A nanobody against a bacterial thioredoxin family protein

The binder, a nanobody, covered a strand, a neighbouring helix and the surrounding loops of a thioredoxin family protein from Pseudomonadota. All structures and binding effects described here were computed, and only experiment could confirm them.

Target sequence: MNALVDLADPAAVTDALSCEWLVACLCAEWCGTCRDYHDSFASMQAQFPQAAFLWVDIETHADWADDMDIENFPTIMIQQDDAVRFLGTMLPYPGHLQRTLETLLNASGDARRPGESVPLDLRELLRMQAG

Starting binder sequence: QVQLVESGGGLVQPGGSLRLSCAASGFLFRYQFMSWVRQAPGEGFEWVSSILGDVATYDGDSAKGRFTTSRDDAKNTLYLQMSNLQPEDTGVYYCATDAPFGDVDEAGSWGQGTQVTVSS

Computed backbone of the complex, before any changes:
């Protein structure tokens, strides 16, 4: 992947679903921190072409946010296949996302446990978006 | 409101051990990066270790081989098991969130700290 996934483009969504790693930033346009972070997040895609990066405007995709207890922005979610590996607010410093992704991509374990309920499934949301 | 409360510090002799705890609330603990940071008297902050998930642990140079970081997601608690403590390990130990390995100036939230004193 070379650029942020265009969620309005079914072909881009289909390509994103083929990636093992999904990286979402949940944000709102009224959030100044989000606007300042957007270009840093978008530029990270080129460093991790094995992943699909999603910029999710919670006003456009309010149903994505309703299934989560998200009260602060920017919120980052990183999913490997069906396992949530990171979910939380991330300060918009350069390198926080980069070091987090390097950590997860180099880890050998599967963080998901049998019977564990996940707070959100980005793959399911993408499949519903592709319709 | 992120809240982080450290405990378990105290006075120990050189070569001794301590287990520090950090009780966390106000965020999705299970899925967040957690770190230990320390400050020796009159010095700056030093990153000690970080953990993300149950398998990703990073130790700073001063902690290698002596300290083990772990978490109990059911209790929302971060732990630091310290062994073979030396006087240079004396300081205030803080837990922090959103402070991935070595970026102590960019940490999100911090506890008030717990004092560790290693003295003969």
């Amino acid at each position: 992947m070379n650029a942020l996934v265009d969620l309005a483009d079914p072909a881009a969504v289909t390509d994103a679903l083929s990636c093992e790693w999904l990286v979402a930033c949940l944000c709102a346009e009224w959030c100044g921190t989000c606007r300042d972070y957007h270009d840093s997040f978008a530029s990270m895609q080129a460093q991790f072409p094995q992943a699909a990066f999603l910029w999710v405007d919670i006003e456009t995709h309010a149903d994505w946010a309703d299934d989560m207890d998200i009260e602060n922005f920017p919120t980052i979610m990183i999913q490997q296949d069906d396992a949530v590996r990171f979910l939380g607010t991330m300060l918009p410093y350069p390198g926080h996302l980069q070091r987090t992704l390097e950590t997860l991509l180099n880890a050998s374990g599967d963080a998901r446990r049998p019977g564990e309920s996940v707070p959100l499934d980005l793959r399911e949301l993408l499949r519903m978006q592709a319709g | 409101q992120v809240q982080l409360v450290e405990s378990g510090g105290g006075l120990v002799q050189p070569g001794g051990s301590l287990r520090l705890s950090c009780a966390a609330s106000g965020f999705l603990f299970r899925y967040q990066f957690m770190s230990w940071v320390r400050q020796a008297p009159g010095e700056g902050f030093e990153w000690v270790s970080s953990i993300l998930g149950d398998v990703a642990t990073y130790d700073g140079d001063s902690a290698k081989g002596r300290f083990t970081t772990s978490r109990d997601d059911a209790k929302n608690t971060l732990y630091l098991q310290m062994s073979n403590l030396q006087p240079e390990d004396t300081g205030v130990y803080y837990c922090a969130t959103d402070a991935p390995f070595g970026d102590v100036d960019e940490a999100g939230s911090w506890g008030q700290g717990t004092q560790v004193t290693v003295s003969s």

Residues are numbered sequentially along each chain, not by an antibody scheme. The binder's CDR1 loop lay against the target strand from Val84 to Thr89, while CDR2 and CDR3 met the helix bearing His96, Arg99, Thr100 and Thr103. Each trial was compared with the incumbent, the best design up to that point.

Trial 1. Changing Tyr31 to Met in CDR1 was predicted to weaken binding greatly. The tyrosine had packed against the target's Val84, Phe86, Leu87 and Pro119, hydrogen-bonded to Glu116, and paired its backbone with that of Leu87. The variant could not be placed reliably on the target, suggesting that a flexible chain was a poor replacement for the broad ring. The starting design remained the incumbent.

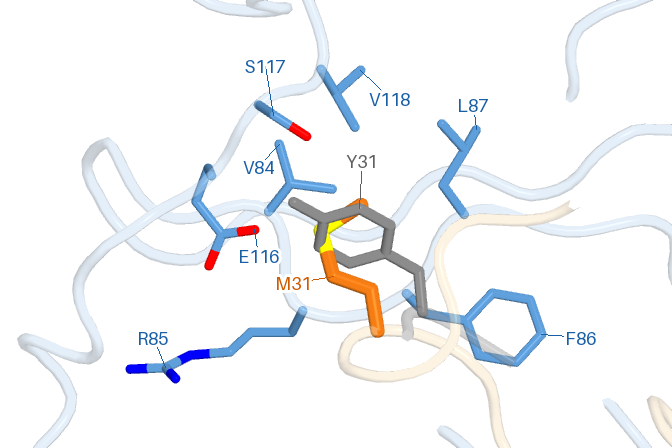
Tyr31 to Met beside the target's Val84, Phe86, Leu87 and Glu116, with the old side chain gray, the new one orange and target residues blue. Only one of the repeated predictions is pictured each time, with dashes for its possible hydrogen bonds; some don't hold up in repeat predictions, and the text doesn't count them.

Trial 2. Phe101 to Tyr, in CDR3, was classed as enhancing predicted affinity. Phenylalanine had rested against the target's Arg99, whereas tyrosine hydrogen-bonded to it through the backbone. That bond may have outweighed the loss of another, between the binder's Asp98 and the target's Leu91 backbone. Tyr101 was carried forward.

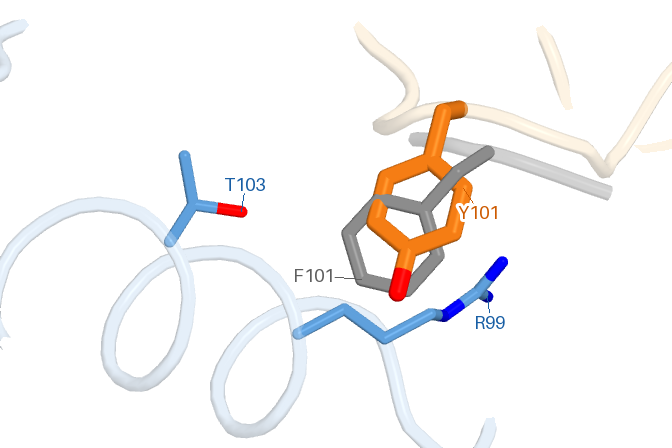
Phe101 to Tyr near the target's Arg99 and Thr103.

Trial 3. The variant combining Asp98 to Trp and Tyr101 to Gly, both in CDR3, engaged the modelled target far less strongly than the incumbent did. Tryptophan lay against the target's His96, which aspartate had only grazed, but glycine lost the hydrogen bond to Arg99. The binder's Gln32, Val55 and Pro100 also lost contacts. Neither substitution could be blamed alone, and both were dropped.

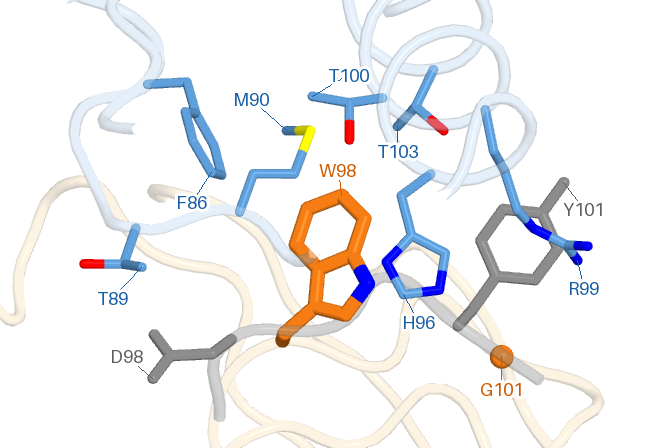
Asp98 to Trp and Tyr101 to Gly, with the target's Thr89, His96 and Arg99.

Trial 4. Leu28 to Tyr, in CDR1, left the nanobody a much stronger predicted binder. Leucine had touched the target's Leu87, and tyrosine kept that contact while reaching Pro119. Aromatic rings pack well against proline, although this contact did not persist in later models and was an uncertain explanation for the gain. Tyr28 joined Tyr101 in the incumbent.

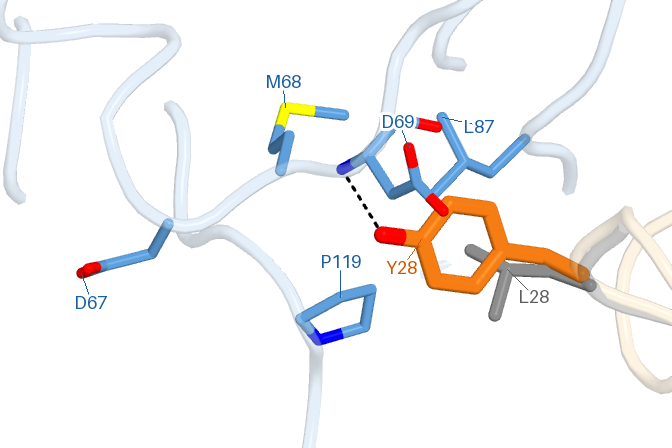
Leu28 to Tyr near the target's Leu87 and Pro119.

Trial 5. With Pro100 to Val and Tyr101 to Ser in CDR3, the binder's computed hold was far weaker. Valine kept proline's contact with the target's His96 and added Arg99, but serine made no lasting contact where tyrosine had packed and bonded against Arg99. New contacts by the binder's Asp98 and Glu106 did not compensate. Either substitution could have been responsible, and neither was kept.

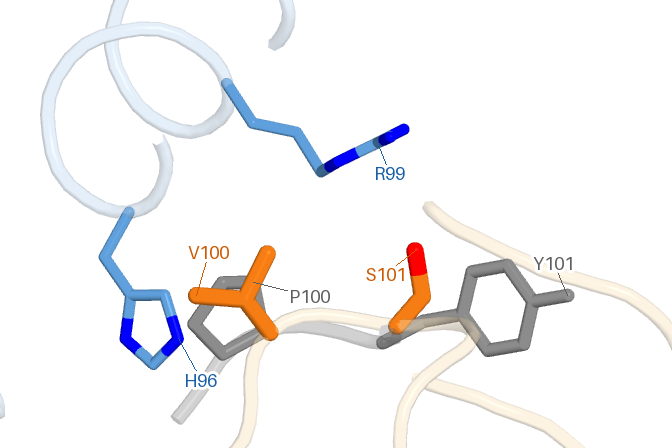
Pro100 to Val and Tyr101 to Ser beside the target's His96 and Arg99.

Trial 6. When Pro100 to Asn was applied alone, predicted binding weakened sharply. Both residues lay against the target's His96, so the contacts offered no explanation. Proline restricts its own backbone and may have held CDR3 in a shape suited to the helix. Pro100 was retained.

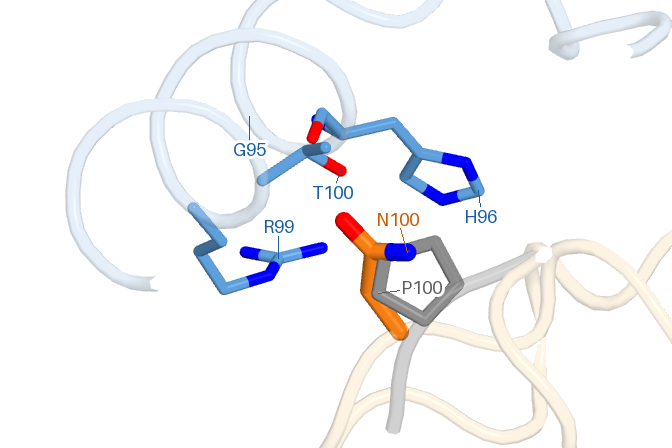
Pro100 to Asn beside the target's His96 and Arg99.

Trial 7. Tyr31 to Arg was classed as strongly reducing predicted affinity. As with methionine, no dependable bound arrangement emerged. The target's Val84, Phe86 and Leu87 formed a nonpolar patch ill suited to a charge, but the similar result with uncharged methionine pointed to loss of the ring as the common cause. Tyr31 stayed.

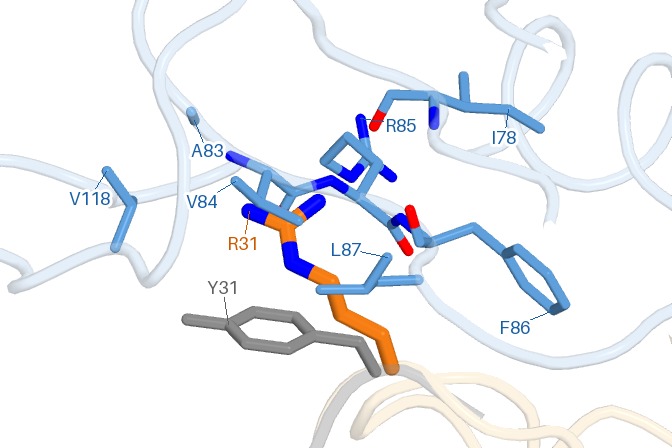
Tyr31 to Arg, overlaid on the earlier design's pose, near the target's Val84, Phe86 and Leu87.

Trial 8. The CDR1 variant carrying Tyr28 to Leu and Phe33 to Ile was predicted to engage the target far less strongly than the incumbent. Leu28 kept the target's Leu87 but lost Pro119, while Ile33 kept Phe86 but lost Thr100. The binder's Tyr101 also lost its bond to Arg99. Reversing trial 4 probably contributed, but the effects were not separated. Both substitutions were discarded.

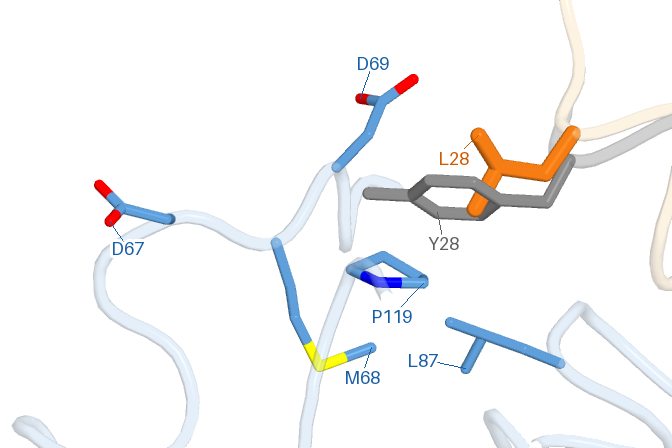
Tyr28 to Leu, one of the two substitutions, near the target's Leu87 and Pro119.

Trial 9. Phe33 to Leu left the nanobody a weaker predicted binder. Phenylalanine had spanned the target's strand and helix, touching Phe86 and Thr100, whereas the smaller leucine only brushed Phe86 and seemed unable to fill the gap. The binder's Asp98 gained contacts with Met90, Leu91 and His96, but Tyr101 again lost its bond to Arg99. The incumbent was unchanged.

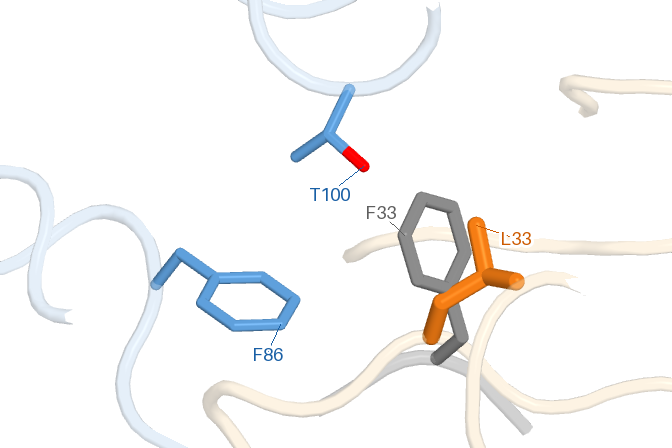
Phe33 to Leu with the target's Phe86 and Thr100.

Trial 10. With Gln32 to Asn and Phe33 to Trp in CDR1, the modelled hold on the target was stronger. The shorter asparagine still met the target's Phe86 but gave up glutamine's hydrogen bond to the Thr89 backbone. Tryptophan kept Phe86, reached Thr103 and hydrogen-bonded to Thr100, which phenylalanine, lacking a ring NH, had merely touched. This made tryptophan a plausible source of the gain, although neither substitution was tested alone. Both were carried forward.

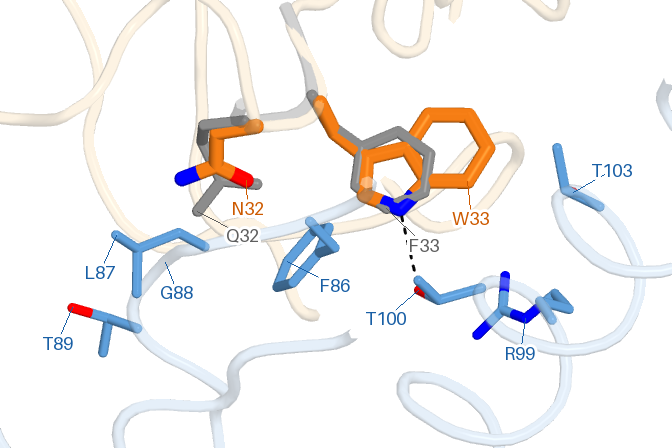
Gln32 to Asn and Phe33 to Trp, with the target's Phe86, Thr89, Thr100 and Thr103.

Trial 11. When Pro100 to Glu was applied, computed binding weakened greatly. Proline had packed against the target's His96 and Arg99, and glutamate kept His96 while forming a salt bridge with Arg99. However, the binder's Trp33 lost its contact with Phe86, and Tyr101 and Glu106 lost hydrogen bonds to the helix. Loop shape apparently mattered more than the added charge pair, so proline stayed.

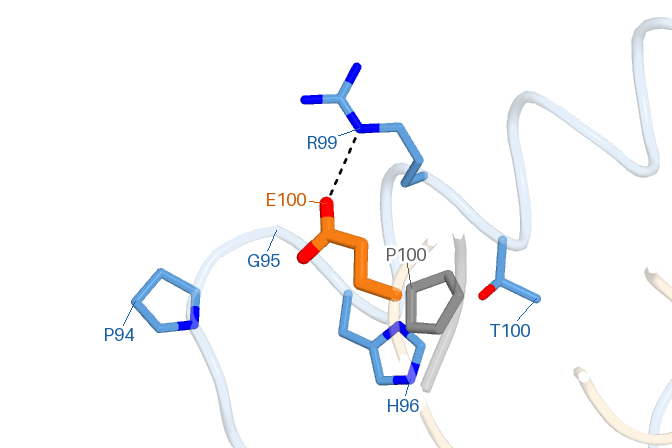
Pro100 to Glu beside the target's His96 and Arg99.

Trial 12. Asp98 to Leu was classed as strongly reducing predicted affinity. Aspartate had touched the target's Thr89, whereas leucine found no consistent partner. The binder's Pro100 also lost His96, and Tyr101 lost its bond to Arg99. The small polar residue may therefore have helped to position the rest of CDR3, and it was retained.

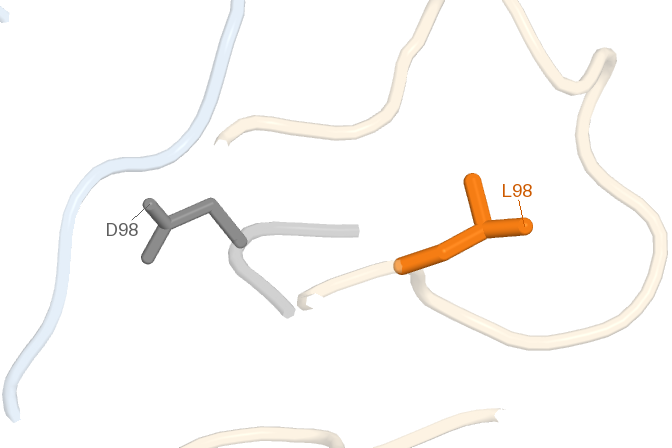
Asp98 to Leu, with the old binder overlaid on the new pose and no target residue near enough to draw.

Trial 13. The Arg30 to Lys variant, altered in CDR1, engaged the modelled target about as strongly as the incumbent did. Lysine preserved the salt bridge with the target's Glu116, and relieving arginine's close approach to the like-charged Arg113 brought no clear benefit. Either positive side chain appeared to serve, and Arg30 stayed.

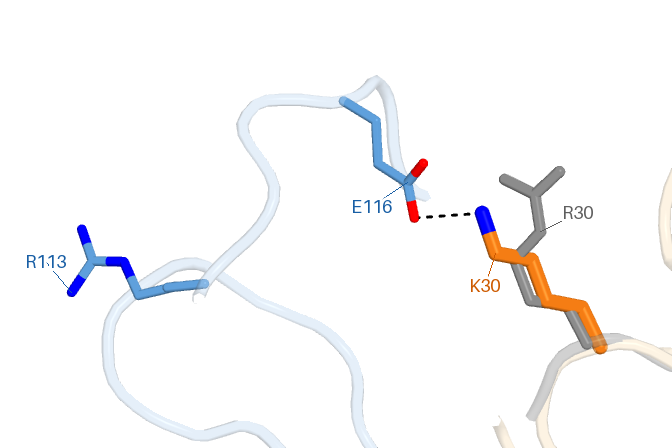
Arg30 to Lys near the target's Arg113 and Glu116.

Trial 14. Tyr28 to Val left the nanobody about an equally good predicted binder. Tyrosine in this incumbent touched only the target's Leu87, and valine did the same. A ring was evidently not essential in this setting, and the contacts did not explain why valine matched tyrosine when leucine had earlier fallen well short. Tyr28 was kept.

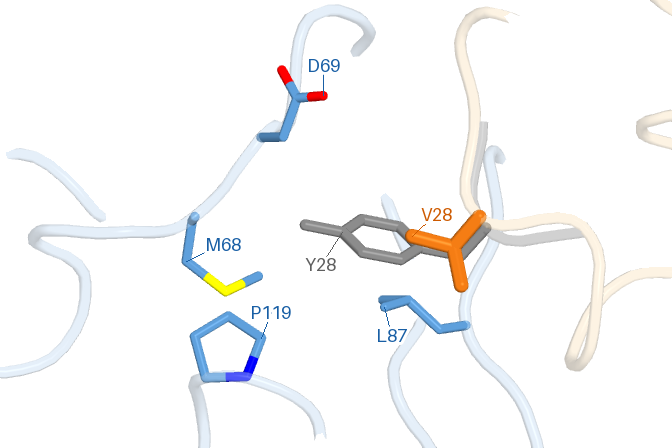
Tyr28 to Val near the target's Leu87 and Pro119.

Trial 15. With Trp33 to Ile, the binder's predicted hold was far weaker. Isoleucine still met the target's Phe86 but lost Thr103 and the hydrogen bond to Thr100. The binder's Tyr58 also lost Thr103, and Pro100 lost Arg99, despite new contacts elsewhere with Arg113 and the Thr100 backbone. Like leucine, isoleucine seemed too small to join strand and helix. Trp33 remained.

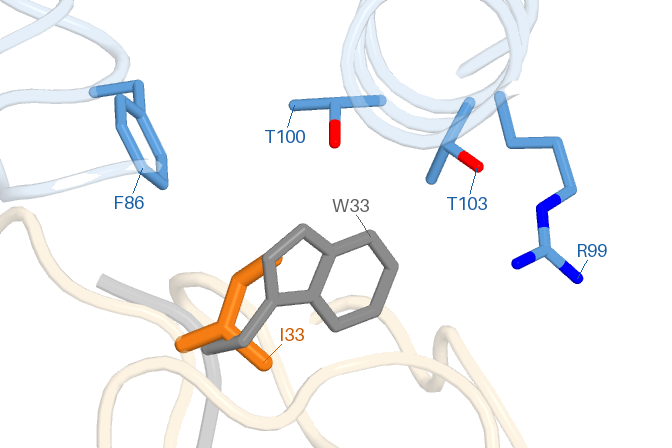
Trp33 to Ile with the target's Phe86, Thr100 and Thr103.

The best design overall came from trial 10 and carried Leu28 to Tyr, Gln32 to Asn, Phe33 to Trp and Phe101 to Tyr. Its interface was modelled with confidence, and its predicted binding was far stronger than that of the starting design.

Final binder sequence: QVQLVESGGGLVQPGGSLRLSCAASGFYFRYNWMSWVRQAPGEGFEWVSSILGDVATYDGDSAKGRFTTSRDDAKNTLYLQMSNLQPEDTGVYYCATDAPYGDVDEAGSWGQGTQVTVSS

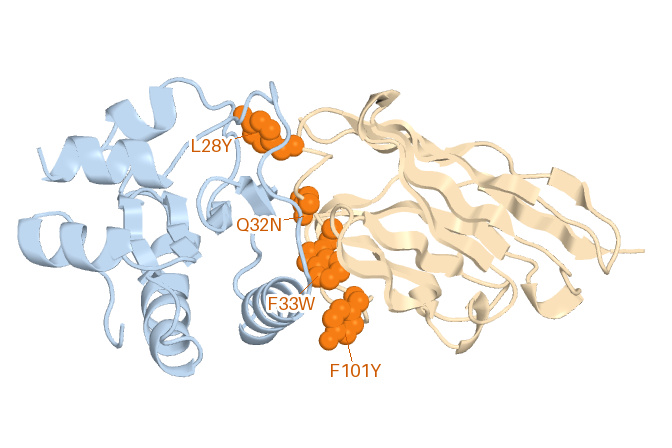
The final complex, with the target pale blue, the binder pale orange and the side chains that differ from the start as orange spheres.

For this target, the predictions favored aromatic binder residues along the strand: Tyr31 over the target's Val84, Phe86 and Leu87, and a large ring at position 33 reaching from Phe86 to the helix, with Trp (tested alongside Asn32) doing best. Position 28 accepted Tyr or Val against Leu87, and position 30 accepted Arg or Lys opposite Glu116. Facing the target's His96 and Arg99, the predictions favored Pro100 and Tyr101 in CDR3, supported by Asp98. The binder's Leu52, Val55 and Tyr58 and the salt bridges of Asp54, Asp103 and Glu106 also lined the final interface but were never varied. The predictions argued against nonaromatic residues at 31 or 33, Leu at 28 and bulky nonpolar residues at 98. They also disfavored replacing Pro100, even to gain a salt bridge, and small residues at 101, although these were tested only in combination.